Q: The target is a YcxB-like protein domain-containing protein from Bacillaceae: MSEIILLKATSSSKLKMAIENLSSEEWFRELYVDARYTHVFWHNNKIIKVLLVPANIELLKKDEKKAQEFIELVKDCSKK

The starting binder is a nanobody, numbered sequentially along its chain: QVQLQESGGGLVQAGGSLRLSCAASGYTISTNLNGWYRQAPGKEREFVAAILSNGLTPYADSVKGRFTISRDNAKNTVYLQMNSLKPEDTAVYYCAAFSEGLPPSSSYWGQGTQVTVSS

Where do they meet?

A: On a largely helical surface. The binder's three CDR loops surround target Tyr32 and reach Lys16 and Trp42, while its framework rests against target Val33 and Ala35. Nothing here is measured: structures and outcomes alike are computed predictions.

Q: Call the best design so far the parent. Does the binder mutation p.Pro58His make binding drop?

A: No, predicted binding climbs sharply, and this becomes the parent. In CDR2, proline only grazes target Arg29 and Val33, whereas histidine lies against Arg29 and Glu30. A longer, polar side chain probably suits that charged patch.

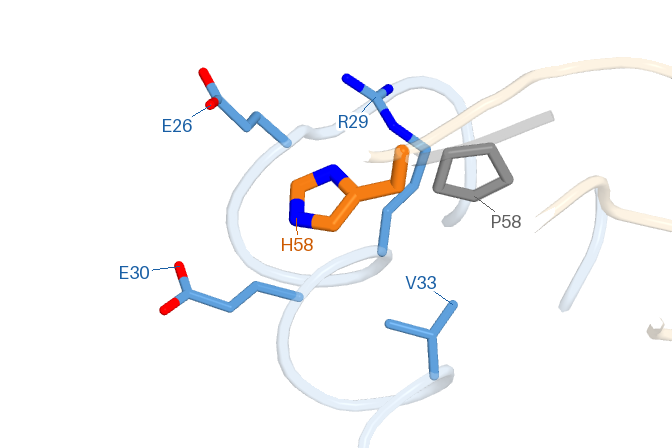
The p.Pro58His mutation, old side chain gray and new orange, with target Glu26, Arg29, Glu30 and Val33 in blue. In every panel, a dashed line is a polar contact in that particular model; only those that persist from model to model count as bonds in the text.

Q: Would p.Leu33Gln/p.Ala50Tyr/p.Asn54Tyr/p.Thr57Asp be preferred over the parent?

A: No, the parent is predicted to bind far better. Its Leu33 and Ala50 both meet target Val33, so added polarity and bulk may spoil a close hydrophobic fit. The variant cannot be placed reliably, leaving the cause uncertain.

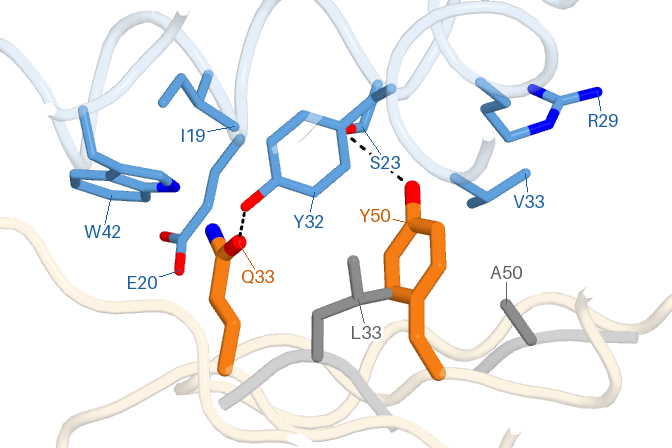
The p.Leu33Gln/p.Ala50Tyr mutations, with target residues including Tyr32 and Val33.

Q: Does p.Leu52Phe/p.Leu102Arg weaken or strengthen the association?

A: It strengthens the modelled association, and both mutations carry forward. In CDR2, Leu52 only skims the surface, while phenylalanine settles against target Ser23, Arg29, Tyr32 and Val33. In CDR3, Arg102 gives up leucine's packing against target Lys8 and Ser12. The ring looks helpful, but neither mutation is tested alone.

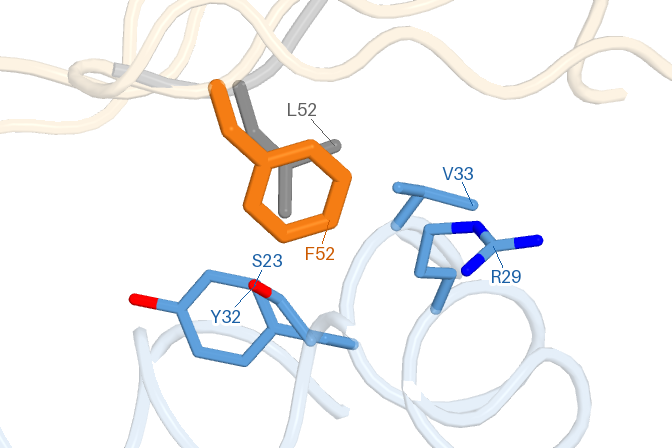
The p.Leu52Phe mutation, with target Ser23, Arg29, Tyr32 and Val33.

Q: Judge p.Ser99Ile: does binding drop?

A: No, it holds about steady in the prediction, and the parent stays. Neither side chain keeps a consistent target contact from this CDR3 position.

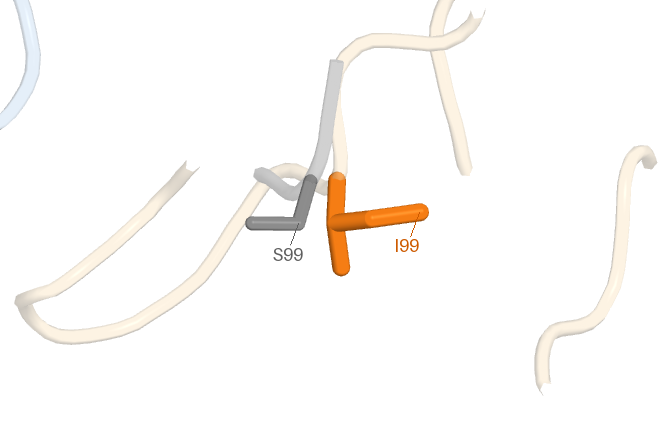
The p.Ser99Ile mutation, with no target residue close enough to draw.

Q: Would p.Phe98Glu engage the target better than the parent?

A: No, the parent is expected to bind far better. In CDR3, Phe98 rests on target Thr38. Glutamate instead hydrogen-bonds to target Tyr32, while binder Glu100 loses its own bond to that tyrosine. The nearby acids may compete for one partner and repel each other.

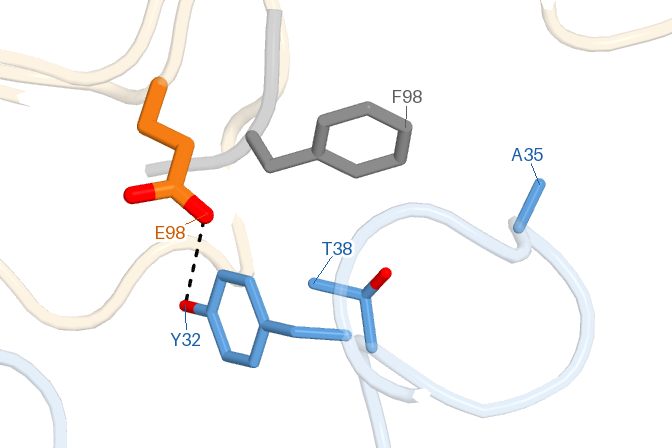
The p.Phe98Glu mutation, with target Tyr32, Ala35 and Thr38.

Q: Is the association weaker or stronger with p.Leu33Thr/p.Glu100Ile?

A: Weaker, as computed, so neither is kept. Binder residue 33 still meets target Tyr32. However, Glu100's salt bridge to target Lys16, hydrogen bond to Tyr32 and packing against Trp42 all vanish, and isoleucine finds no lasting partner. That loss plausibly contributes.

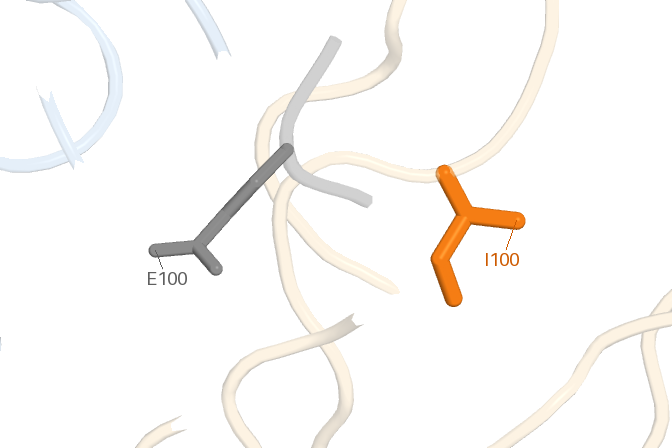
The p.Glu100Ile mutation, with the old binder laid onto the new pose and no target residue close enough to draw.

Q: Does binding fall with p.Phe52Arg/p.Asn54Asp/p.Leu56Val/p.Phe98Tyr?

A: Yes, predicted binding falls steeply, and the parent stands. Arginine replaces a well-seated ring with positive charge near target Arg29, and aspartate brings negative charge near target Glu20. Repulsion is conceivable, but there is no dependable pose to support it.

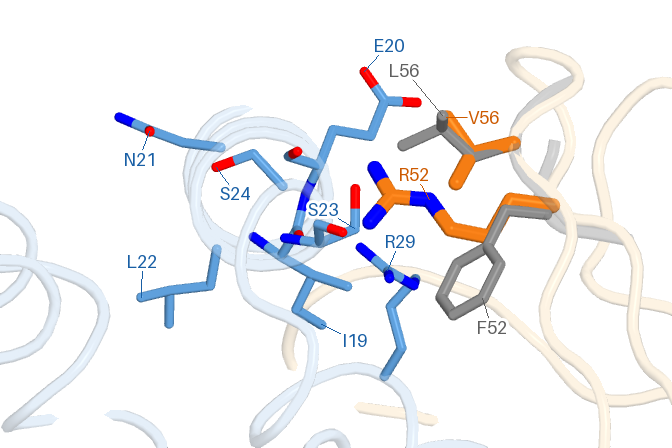
The p.Phe52Arg/p.Leu56Val mutations laid onto the parent's pose, with target residues including Glu20, Ser23 and Arg29.

Q: Would p.His58Tyr be preferred?

A: No, the prediction strongly favors the parent. Tyrosine still lies against target Arg29 and Glu30 and even adds Val33, so the contacts do not explain the loss. Touching more of the target does not guarantee a better design.

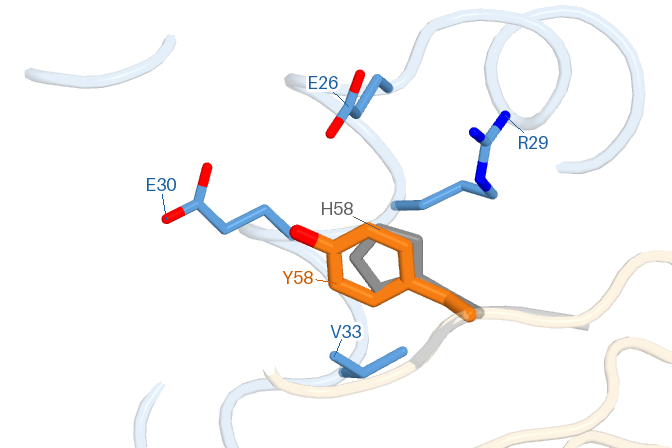
The p.His58Tyr mutation, with target Glu26, Arg29, Glu30 and Val33.

Q: Does p.Phe52Val loosen or tighten the association?

A: It greatly loosens the modelled association. Valine only brushes target Ser23 and loses the ring's contacts with Arg29, Tyr32 and Val33. Being hydrophobic is apparently insufficient without the reach, so Phe52 stays.

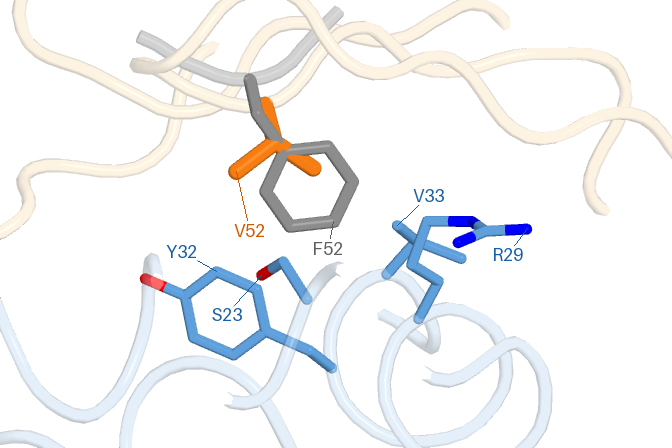
The p.Phe52Val mutation, with target Ser23, Arg29, Tyr32 and Val33.

Q: Consider p.His58Ala/p.Arg102Leu: does binding drop?

A: Yes, computed binding drops a long way, and both are discarded. Leu102 regains packing against target Ser12, but Ala58, like the original proline, scarcely reaches target Arg29 and Val33. Losing histidine's fit against the charged patch may contribute.

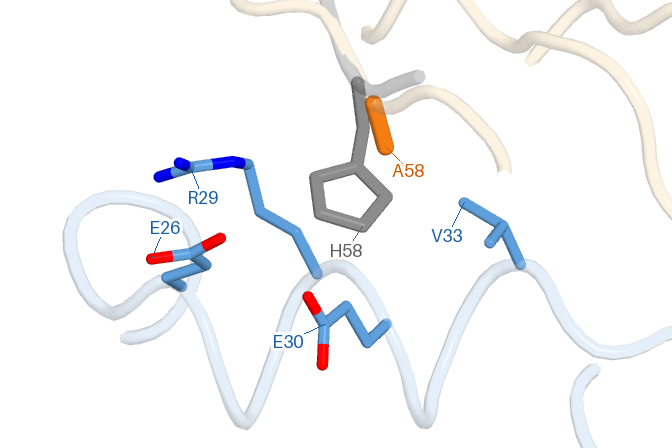
The p.His58Ala mutation, with target Glu26, Arg29, Glu30 and Val33.

Q: Would p.Thr31Ser/p.His58Tyr/p.Glu100Gly/p.Pro104Arg be favored over the parent?

A: No, the parent is predicted to bind better. Ser31 keeps a backbone hydrogen bond to target Lys16, and residue 104 stays marginal. Tyr58 spreads over more surface but is unfavorable alone, and Gly100 forfeits glutamate's polar bonds. New CDR3 hydrogen bonds to target Trp42 and His43 apparently fail to compensate.

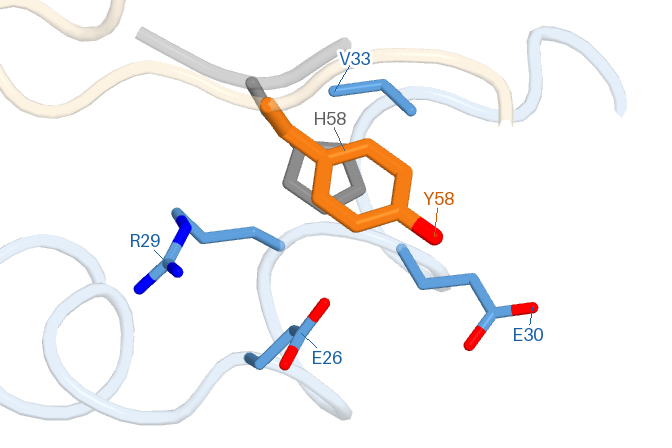
The p.His58Tyr mutation in this design, with target Glu26, Arg29, Glu30 and Val33.

Q: Does p.Asn32Gln/p.Phe52Glu/p.Gly101Leu/p.Arg102Thr weaken or strengthen the association?

A: It weakens it severely in the prediction, so the parent remains. Binder residues 32, 101 and 102 make only glancing contact beforehand, whereas Phe52 is well seated where a charge may be costly. No trustworthy pose emerges to separate these effects.

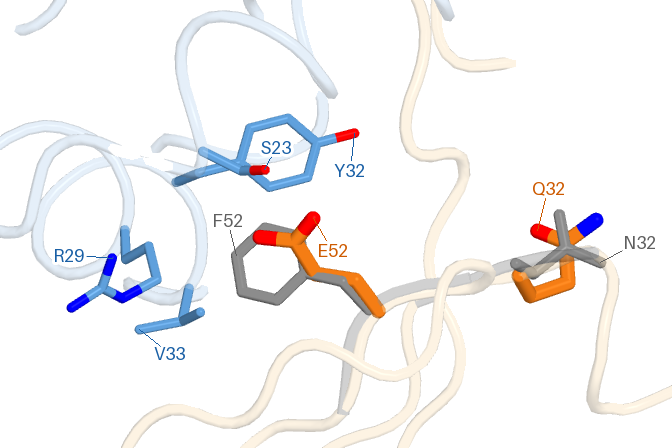
The p.Phe52Glu/p.Asn32Gln mutations laid onto the parent's pose, with target Ser23, Arg29, Tyr32 and Val33.

Q: Does binding decline with p.Asn32Tyr/p.Glu100Ile/p.Pro103Ser/p.Pro104Leu?

A: Yes, expected binding declines sharply, and none is kept. Ile100 touches target Lys16 and Trp42 but cannot supply glutamate's salt bridge or hydrogen bond. The other new side chains make little or no contact, and removing the prolines may also make CDR3 floppier.

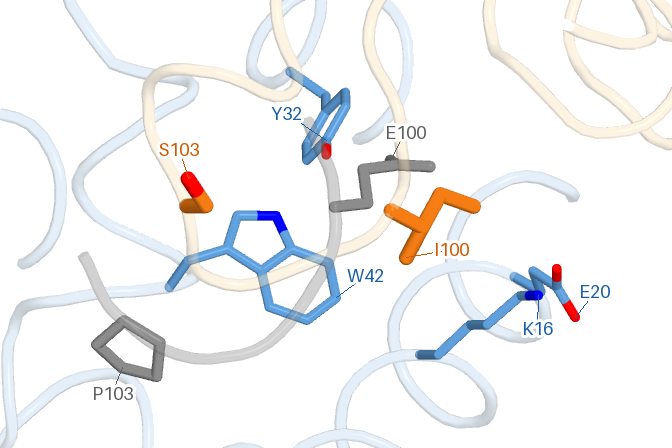
The p.Glu100Ile/p.Pro103Ser mutations, with target Lys16, Glu20, Tyr32 and Trp42.

Q: Would p.Phe52Trp/p.Glu100Leu be the better choice?

A: No, the parent's modelled binding is far better. Tryptophan reaches target Phe28 but lets go of Val33, perhaps because the larger ring sits differently. Leu100 merely leans on target Lys16, without pairing with its charge. Either mutation could be responsible.

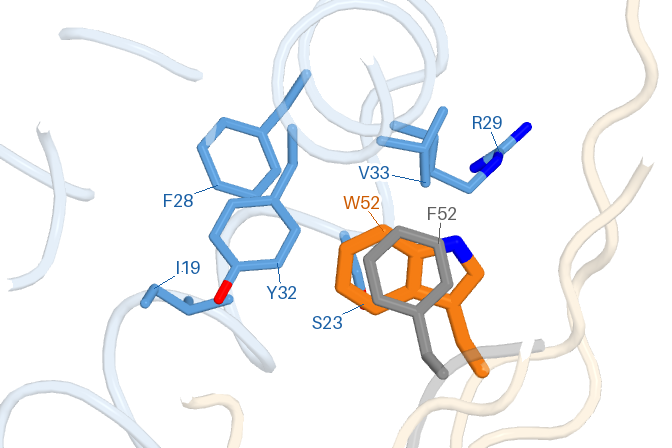
The p.Phe52Trp mutation, with target residues including Phe28, Arg29, Tyr32 and Val33.

Q: Is the association weaker or stronger with p.Thr31Ser/p.Ser99Ile/p.Gly101Ser/p.Ser107Pro?

A: Stronger, as predicted, and this becomes the parent. Pro107 rests against target His39, where serine has no stable contact. Residues 31 and 101 keep their contacts, and Ile99 just grazes target Trp42. Elsewhere, binder Tyr37 and Phe98 regain target Ala35, and binder Arg102 settles against Trp42 of the target. CDR3 may be better seated overall, though no single mutation can take the credit.

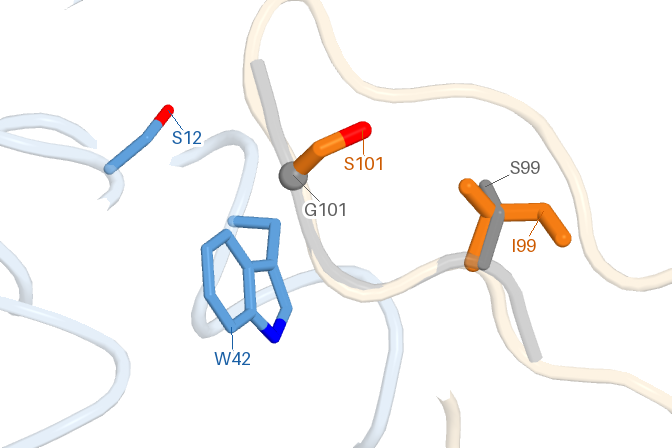
The p.Gly101Ser/p.Ser99Ile mutations, with target Ser12 and Trp42.

Q: Judge p.Ile99Leu/p.Glu100Phe: does binding drop?

A: Yes, predicted binding drops heavily, so the parent stays. Leu99 has no persistent contact. Phe100 lies against target Lys16, Ile19 and Trp42, but that packing seems a poor exchange for glutamate's polar bonds. Binder Ser31 also loses its hydrogen bond to target Lys16.

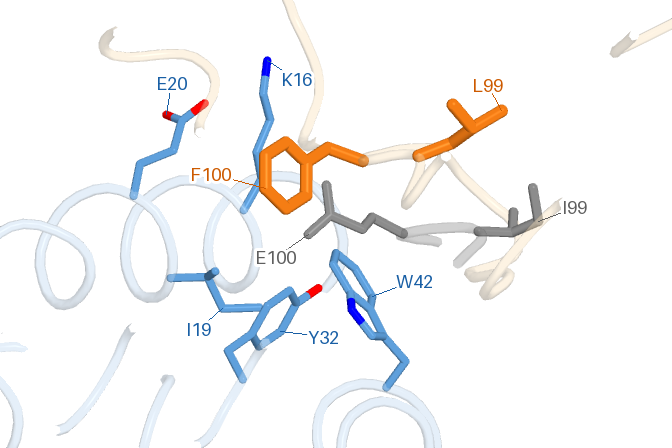
The p.Glu100Phe/p.Ile99Leu mutations, with target residues including Lys16, Ile19, Tyr32 and Trp42.

Q: Would p.Ser31Thr/p.Phe52Leu/p.Ser101Gly/p.Arg102Ile be preferred?

A: No, the parent is computed to bind better. There, Arg102 hydrogen-bonds to target Asn45 and the Trp42 backbone, bonds that isoleucine trades for packing around target Ser12 and Leu15. Leu52 retains only target Arg29 among the ring's partners, while residues 31 and 101 keep their contacts. The changes at both 52 and 102 may matter.

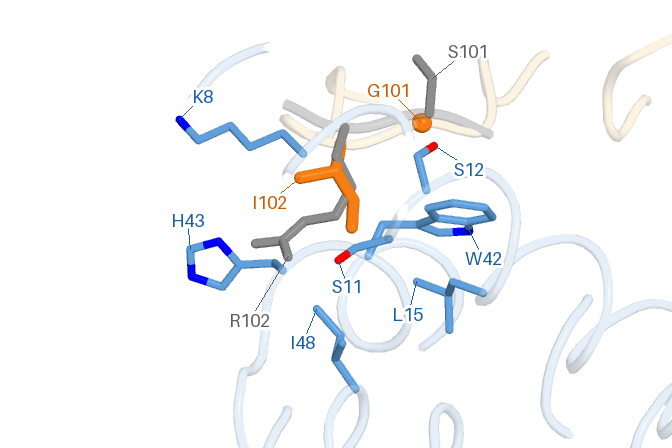
The p.Arg102Ile/p.Ser101Gly mutations, with target residues including Ser12, Leu15, Trp42 and Ile48.

Q: Does p.Glu100Ile alone weaken or strengthen the association?

A: It greatly weakens the predicted association, so Glu100 stays. Isoleucine still touches target Lys16 and Trp42, but the salt bridge and the hydrogen bond to target Tyr32 are gone. This isolates position 100 and suggests that glutamate's charge and hydrogen bonding matter, consistent with the glycine, leucine and phenylalanine designs.

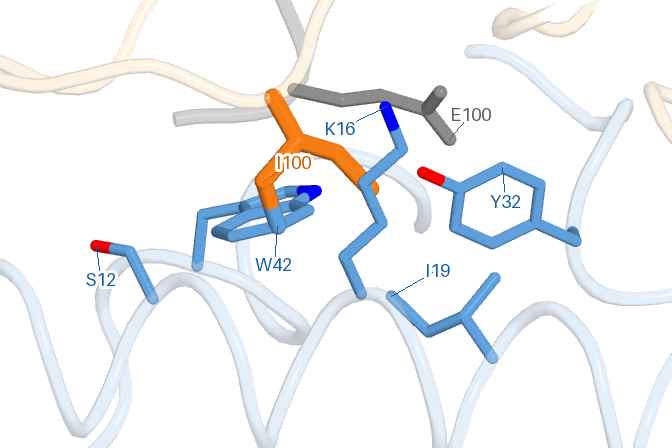
The p.Glu100Ile mutation, with target residues including Lys16, Tyr32 and Trp42.

Q: Does binding fall with p.Ser101Leu?

A: Yes, modelled binding falls sharply, and serine is retained. Ser101 lightly touches target Ser12 and Trp42. Leucine presses against that Ser12, while binder Ala50, Leu56 and His58 lose interactions with target Val33, Ser23 and Arg29, respectively. Bulk here may shift the whole binder, which would fit both glycine and serine being tolerated.

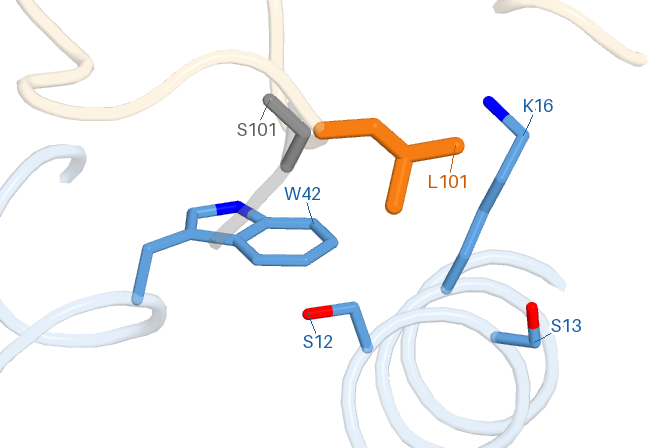
The p.Ser101Leu mutation, with target Ser12, Ser13, Lys16 and Trp42.

Q: Which design is best overall?

A: The one carrying p.Thr31Ser/p.Leu52Phe/p.Pro58His/p.Ser99Ile/p.Gly101Ser/p.Leu102Arg/p.Ser107Pro. It has a confidently modelled interface and is predicted to bind far better than the start: QVQLQESGGGLVQAGGSLRLSCAASGYTISSNLNGWYRQAPGKEREFVAAIFSNGLTHYADSVKGRFTISRDNAKNTVYLQMNSLKPEDTAVYYCAAFIESRPPSSPYWGQGTQVTVSS

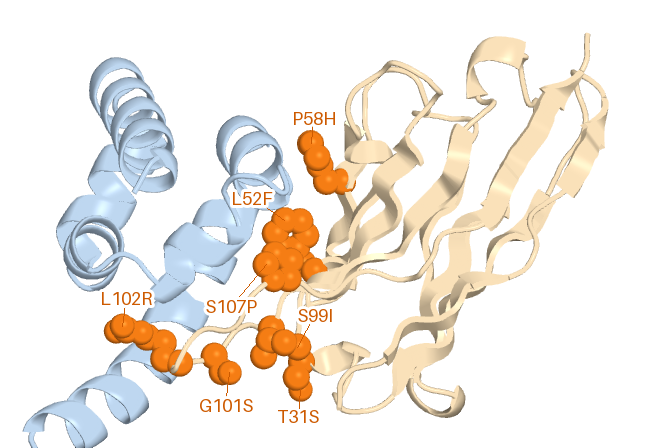
The whole final complex, target pale blue and binder pale orange, with side chains that differ from the start as orange spheres.

Q: What does this target want from a binder?

A: The predictions favor a hydrophobic center with well-matched polar partners around it. Single mutations give the clearest evidence. They favor glutamate at binder position 100, pairing with target Lys16 and Tyr32, and histidine at 58, against target Arg29 and Glu30. They also favor phenylalanine at 52, spanning target Ser23, Arg29, Tyr32 and Val33, another at 98 beside target Ala35 and Thr38, and a small residue at 101.

Binder Arg102 near target Trp42 and binder Pro107 on target His39 extend the interface, though their support comes only from combined mutations. Binder Leu33, Tyr37, Phe47, Ala50 and Trp109 supply the remaining packing around target Tyr32, Val33 and Ala35.

The predictions disfavor trading Glu100 for a hydrophobic residue, shrinking Phe52, or placing tyrosine at 58, an acid at 98 or a bulky side chain at 101, even when the replacement makes new contacts.